# Nanobody substitutions against Leptospira ryugenii TolC

The target was outer membrane protein TolC from Leptospira ryugenii, possibly a single domain of it.

Target sequence: MKIDEALQIMQSSLDSLKESEVIKVSIKVTPELVLLGKGSPFDSLGFVTLMTEMEDRMSRLTGQDIFFNIMEVSNFNIDNPFLSAQAFGEYMISLV

Starting nanobody, numbered sequentially along the chain: EVQLVESGGGLVQAGGSLRLSCVASGIDVQFSLLAWYRQPPGNERDWVATIIRRWTAYADSVKGRFTVSRDNAKNTLYLQMNSLEPEDTATYYCWDFFNDIWGQGTLVTVSS

Here is the predicted structure of the unmutated complex.
Amino acid sequence: MKIDEALQIMQSSLDSLKESEVIKVSIKVTPELVLLGKGSPFDSLGFVTLMTEMEDRMSRLTGQDIFFNIMEVSNFNIDNPFLSAQAFGEYMISLV
Amino acid sequence: EVQLVESGGGLVQAGGSLRLSCVASGIDVQFSLLAWYRQPPGNERDWVATIIRRWTAYADSVKGRFTVSRDNAKNTLYLQMNSLEPEDTATYYCWDFFNDIWGQGTLVTVSS
Repeated sequence: MKIDEALQIMQSSLDSLKESEVIKVSIKVTPELVLLGKGSPFDSLGFVTLMTEMEDRMSRLTGQDIFFNIMEVSNFNIDNPFLSAQAFGEYMISLV
Repeated sequence: EVQLVESGGGLVQAGGSLRLSCVASGIDVQFSLLAWYRQPPGNERDWVATIIRRWTAYADSVKGRFTVSRDNAKNTLYLQMNSLEPEDTATYYCWDFFNDIWGQGTLVTVSS
């Protein structure tokens, strides 16, 4: 899996969340998009649902049981959480 | 309106246990990033534990002794504190990351 493929899984997941009205606006995935932390467009339901949707899509695409753990993302500090699309995409790549 | 109310603090002997509660309203703890912090007397507020989805994390000083959990039906966050030490004496706060809301705190005093 390459970074562009990981970002496309994120984009497809966000499009689905918009379609189901979990999020209220269309969001374009860029490497700089903040998934969690200062500058994030997501509320708690949006963030949690996004993680679940991406796990499901990755599991279907890879044929593996994919379960994320954000504590395993490089340089993630739960005491001051910040998570970009680029950093999470690199984490997704590491799982396959 | 988001509110967090801590309870369960008190005086306990070293080696003892307490369970703190944080009752939430205006949010759903099932979908929240919630944390426990503590402020020892005369010191800065220190991170203790965090829970989001199925993920938990703990400060090194409390690993193996403290357990964070929640009860979605009661919309309540818990901190189970075992093997308490005098250094655990602090006011304990719960915190909601997405709303940046703190509870009022509950005092835990651990005597030697």

All structures and binding changes here were computed from modelled interfaces, not measured.

## F98L

With F98L in CDR3, the predicted effect was strongly negative. The binder's Phe98 had rested against the target's Leu36, Asp43, Ser44 and Phe47. The leucine variant could not be placed reliably, suggesting that a smaller, branched side chain was a poor replacement for the ring.

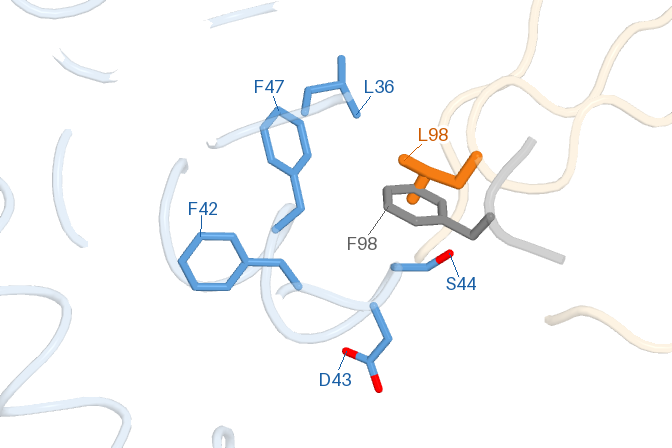
F98L is shown with the old side chain in gray, the new one in orange, and target residues including Leu36 and Phe47 in blue. The close-ups each come from a single predicted structure, whose polar contacts are dashed; the discussion ignores those that don't recur across predictions.

## L33Y

The CDR1 substitution L33Y was predicted to improve binding, and this design became the current lead. Leu33 had contacted only the target's Leu36. Tyrosine also reached Ile78 and Pro81 and hydrogen-bonded to the Ile78 backbone. Its longer reach into these hydrophobic loops probably outweighed the loss of a hydrogen bond between the binder's Tyr37 and the target's Asp79.

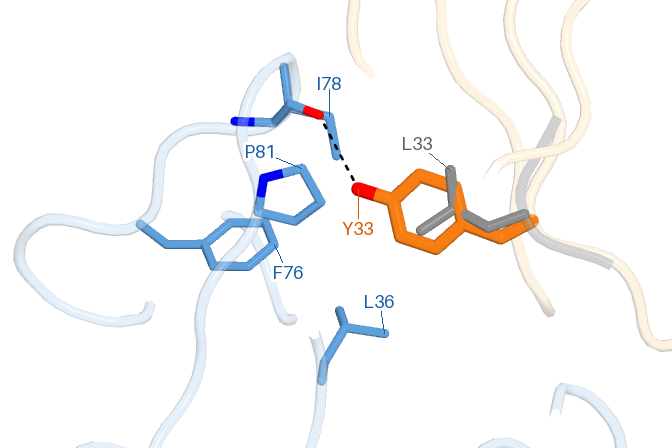
L33Y is shown with target Leu36, Phe76, Ile78 and Pro81.

## F31Y and I52F

Adding F31Y in CDR1 and I52F in CDR2 made predicted binding stronger, and both were carried forward. Tyr31 kept the backbone hydrogen bond to the target's Ser44 and the contact with Leu45, while adding Val48. Phe52 extended beyond isoleucine's partner, target Phe47, to Val48 and Ile70.

The binder's Tyr37 regained its bond to Asp79, although Tyr33 lost some packing. Fuller coverage of the hydrophobic helix face was a plausible explanation, but neither substitution could be credited alone.

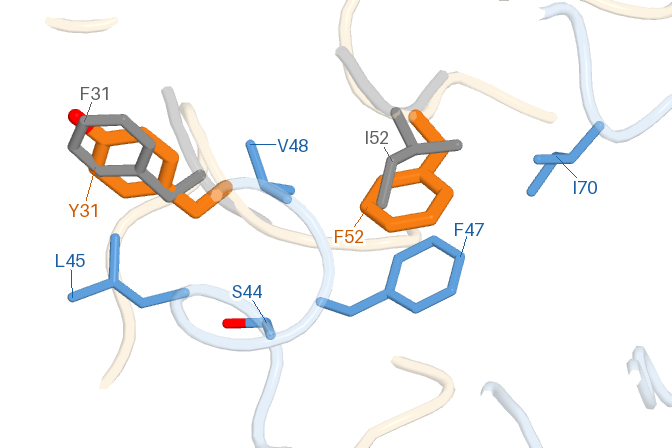
F31Y and I52F are shown with target Ser44, Leu45, Phe47, Val48 and Ile70.

## T50S and R54I

The design carrying T50S and R54I, both in CDR2, ranked far lower than the current lead. Thr50 had leaned against the target's Ile78, whereas serine, a methyl group smaller, only grazed Ile78 and Met71. Arg54 had lain against target Phe67, but isoleucine found no lasting partner. The binder's Tyr33 also lost its hydrogen bond to Ile78. Either substitution, or both, could have caused the drop.

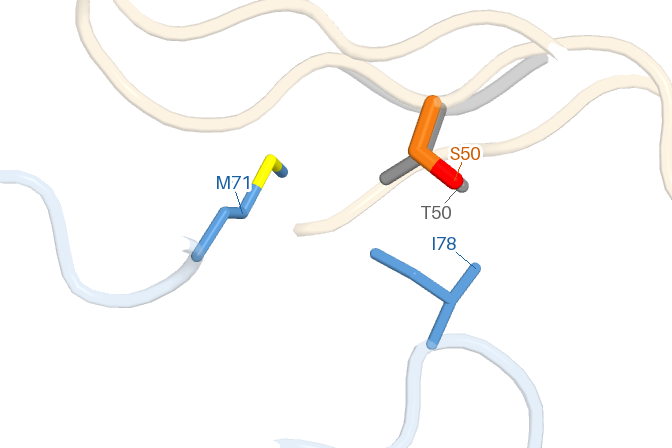
T50S is shown with target Met71 and Ile78.

## Y33K

Y33K was predicted to impair binding severely. In the current lead, Tyr33 met the target's Phe76 and Pro81 and hydrogen-bonded to the Ile78 backbone. No dependable complex emerged with lysine, whose flexible, charged side chain presumably suited this nonpolar patch poorly.

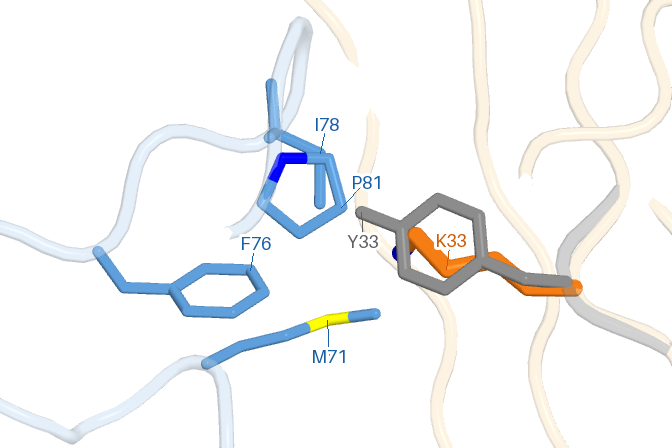
Y33K, laid onto the earlier design's pose, is shown with target Phe76, Ile78 and Pro81.

## W55N

With W55N in CDR2, the predicted effect was positive, giving a new current lead. Trp55 had spread across the target's Phe68, Asn69, Ile70 and Met71 and hydrogen-bonded to the Phe68 backbone. Asparagine touched only Asn69.

Elsewhere, the binder's Tyr33 gained target Ile70 and Phe98 gained Phe47, while Tyr31 lost its backbone bond to Ser44. Removing the bulky indole may have let the other rings settle more closely, though the contacts did not fully explain the gain.

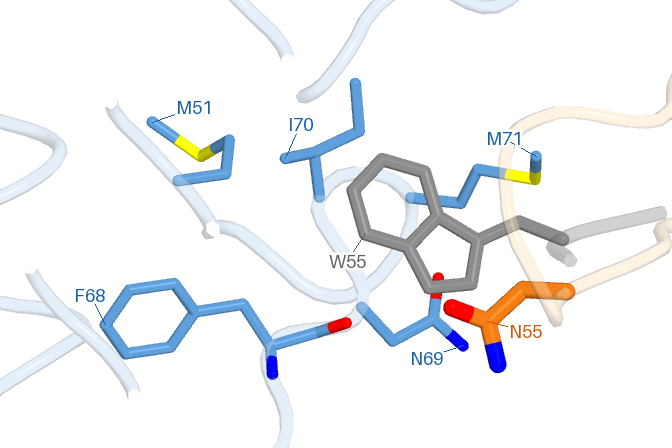
W55N is shown with target Phe68, Asn69, Ile70 and Met71.

## F98V

Predicted binding was much weaker with F98V. Valine still touched the target's Leu36, Ser44 and Phe47 but fell short of Asp43. CDR1 also rearranged: Tyr31 lost target Ser44 and Leu45, and Tyr33 gave up Phe76 while picking up Phe47 and Val48. Together with the leucine result, this suggested that the Phe98 ring both filled its site and helped position the neighboring loop.

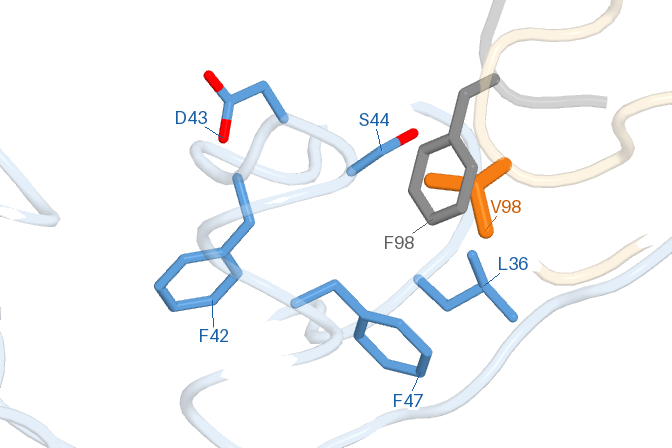
F98V is shown with target Leu36, Asp43, Ser44 and Phe47.

## F52K and F98M

Combining F52K with F98M had a large negative predicted effect. The binder adopted a different pose, in which Lys52 left the target's Phe47, Val48 and Ile70 for Met51, Thr52 and Phe67. It formed a salt bridge with Glu55 and a hydrogen bond to the Phe68 backbone. Met98 kept target Ser44 and Phe47 and added Val48, but lost Leu36 and Asp43. The new polar bonds apparently could not compensate for removing both rings.

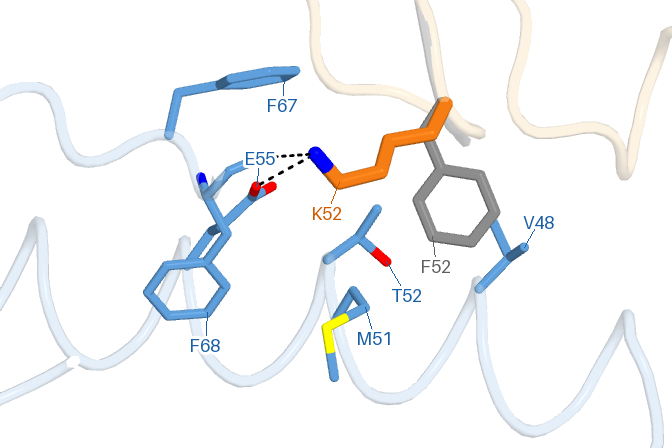
F52K, with the old binder laid onto the new pose, is shown with target Met51, Thr52, Glu55, Phe67 and Phe68.

## F52P

The F52P design ranked far below the current lead. Phe52 had bridged the target's Phe47, Val48 and Ile70, and without it the binder's position was uncertain. Proline lacks that reach and restricts the backbone, so it may also have distorted CDR2.

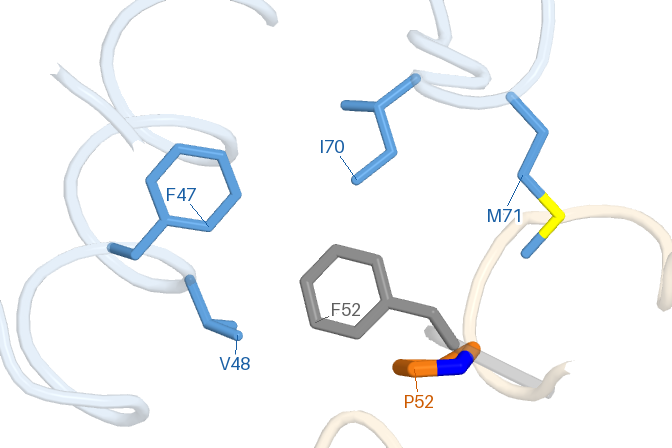
F52P, laid onto the earlier design's pose, is shown with target Phe47, Val48 and Ile70.

## Y31S and Y33F

Together, Y31S and Y33F were predicted to impair binding. Ser31 made a backbone hydrogen bond to the target's Ser44 but lacked tyrosine's packing against Ser44, Leu45 and Val48. The binder's Arg53 also lost Val48. Phe33 kept the same partners as Tyr33: target Ile70, Phe76 and Pro81. The contacts therefore pointed toward position 31, although a cost from removing the Tyr33 hydroxyl could not be excluded.

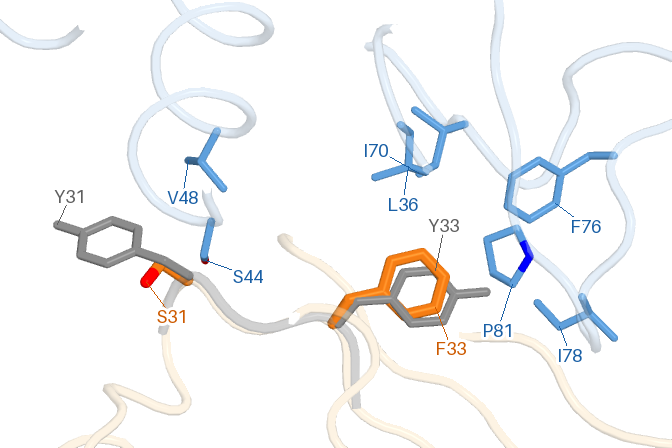
Y31S and Y33F are shown with target residues including Ser44, Val48, Ile70, Phe76 and Pro81.

## F52S

F52S made predicted binding far weaker, and no trustworthy pose was found. Serine is small and polar, and probably left the target's Phe47, Val48 and Ile70 uncovered. Since it does not constrain the backbone as proline does, the missing ring was a likely common factor in both results.

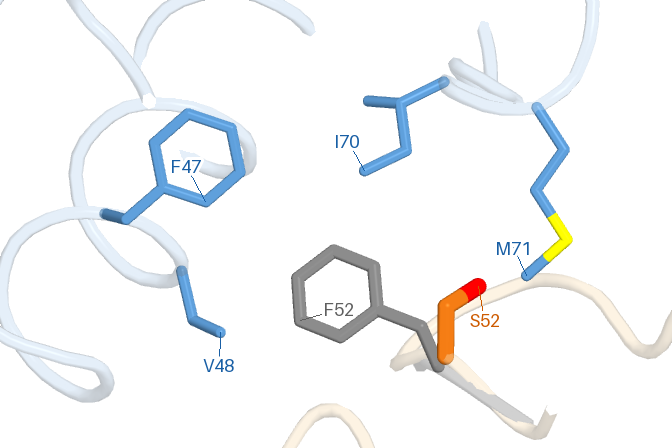
F52S, laid onto the earlier design's pose, is shown with target Phe47, Val48 and Ile70.

## N55D

For N55D, the predicted effect was essentially neutral, so the current lead kept Asn55. Aspartate, like asparagine, contacted only the target's Asn69. The two have nearly the same shape, and the added negative charge seemed to matter little here.

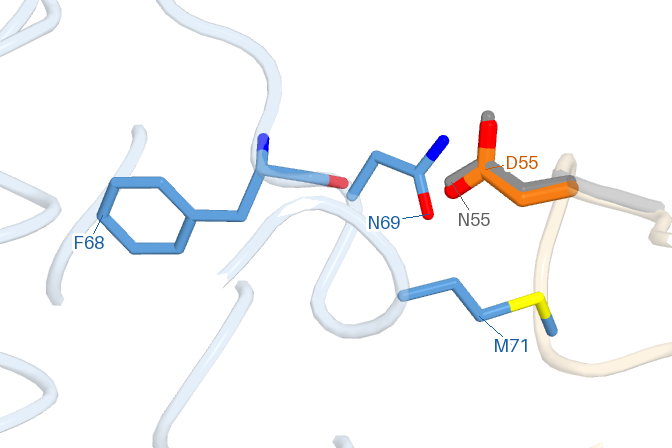
N55D is shown with target Phe68, Asn69 and Met71.

## Y31S and T50N

Pairing Y31S with T50N was predicted to impair binding greatly. Tyr31 had covered the target's Ser44, Leu45 and Val48, while Thr50 met Met71 and Ile78. The variant's placement was too uncertain to assign new contacts. The drop exceeded that of the earlier Y31S pair, hinting that a polar amide suited Met71 and Ile78 poorly, but T50N was never tested alone.

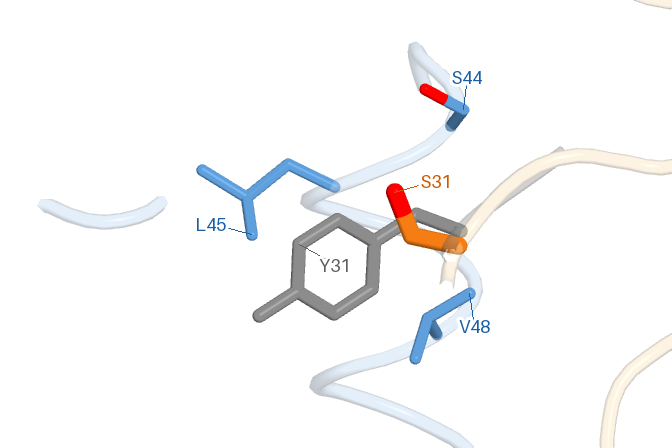
Y31S is shown with target Ser44, Leu45 and Val48.

## R54P and N55K

With the adjacent substitutions R54P and N55K, the design ranked much lower. Arg54 had formed a salt bridge with the target's Glu55 and lain against Phe67, while Asn55 touched Asn69. The variant had no convincing binding orientation. Proline removed a complementary charge and may have bent the loop, but its effect could not be separated from that of lysine.

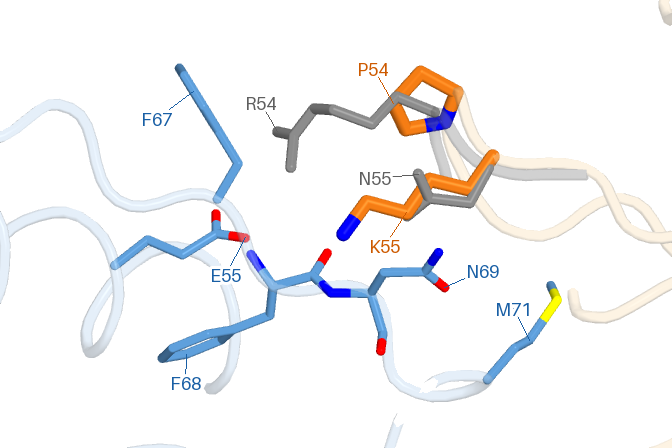
R54P and N55K, laid onto the earlier design's pose, are shown with target Glu55, Phe67 and Asn69.

## F52H

Predicted binding was about unchanged with F52H, and Phe52 was retained. Histidine kept contact with the target's Phe47 and Ile70, though not Val48. Set beside proline and serine, this suggested that a flat aromatic ring mattered more here than maximum hydrophobicity.

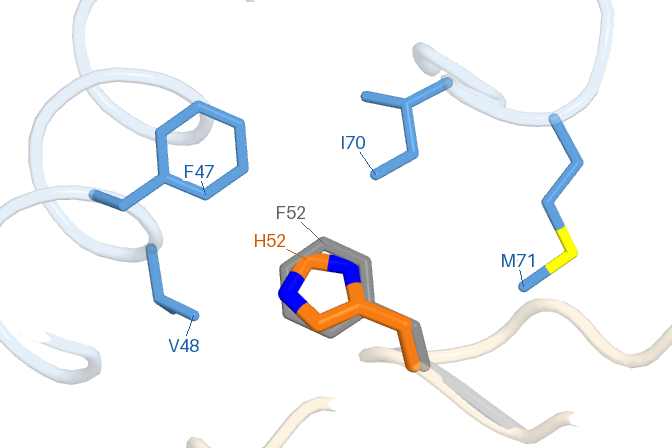
F52H is shown with target Phe47, Val48 and Ile70.

## Y33H

The predicted effect of Y33H was sharply negative. Tyr33 had spanned the target's Ile70, Phe76 and Pro81, and the histidine variant could not be modelled in a reliable complex. Unlike position 52, this site seemed to need a larger, less polar ring.

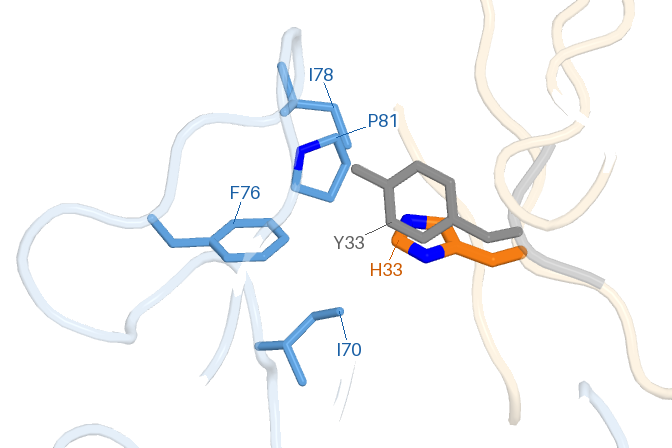
Y33H is shown with target Ile70, Phe76, Ile78 and Pro81.

## What the predictions favored

The best design carried F31Y, L33Y, I52F and W55N. It ranked far higher than the starting nanobody, and its interface was predicted with confidence.

Final sequence: EVQLVESGGGLVQAGGSLRLSCVASGIDVQYSYLAWYRQPPGNERDWVATIFRRNTAYADSVKGRFTVSRDNAKNTLYLQMNSLEPEDTATYYCWDFFNDIWGQGTLVTVSS

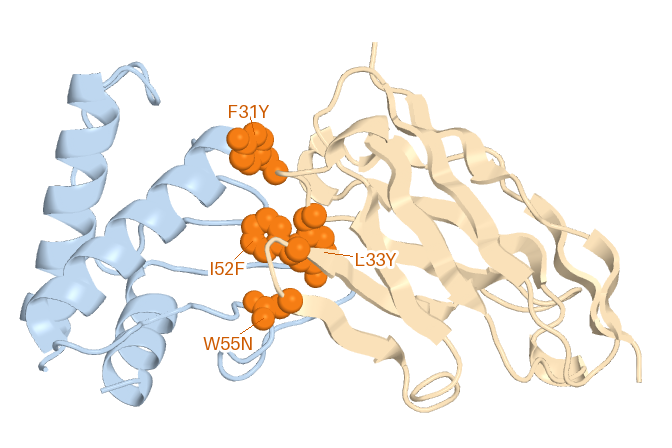
The whole final complex is shown with the target in pale blue, the binder in pale orange, and side chains that differ from the start as orange spheres.

Above all, the predictions favored aromatic side chains against the target's hydrophobic helix face and nearby loops. Binder position 98 preferred phenylalanine against Leu36 and Phe47. Position 52 accepted phenylalanine or histidine between Phe47 and Ile70, while position 33 favored tyrosine against Ile70, Phe76 and Pro81. Tyr31 covered target Leu45 and Val48, although its contribution was never isolated.

Around these rings, the binder's Arg53 and Arg54 paired with the target's Glu55, and Thr50 met Met71 and Ile78. Binder Tyr37, Trp47 and Phe97, none of them varied, contacted target Asp79, Ile78 and the Leu36/Pro81 patch, respectively. At binder position 55, a small asparagine or aspartate was favored over tryptophan, despite touching less of the target.

The predictions argued against leucine or valine at binder position 98, proline or serine at 52, and lysine or histidine at 33. Replacing Thr50 or Arg54, or shrinking Tyr31 to serine, also looked unfavorable, though that evidence came only from paired substitutions.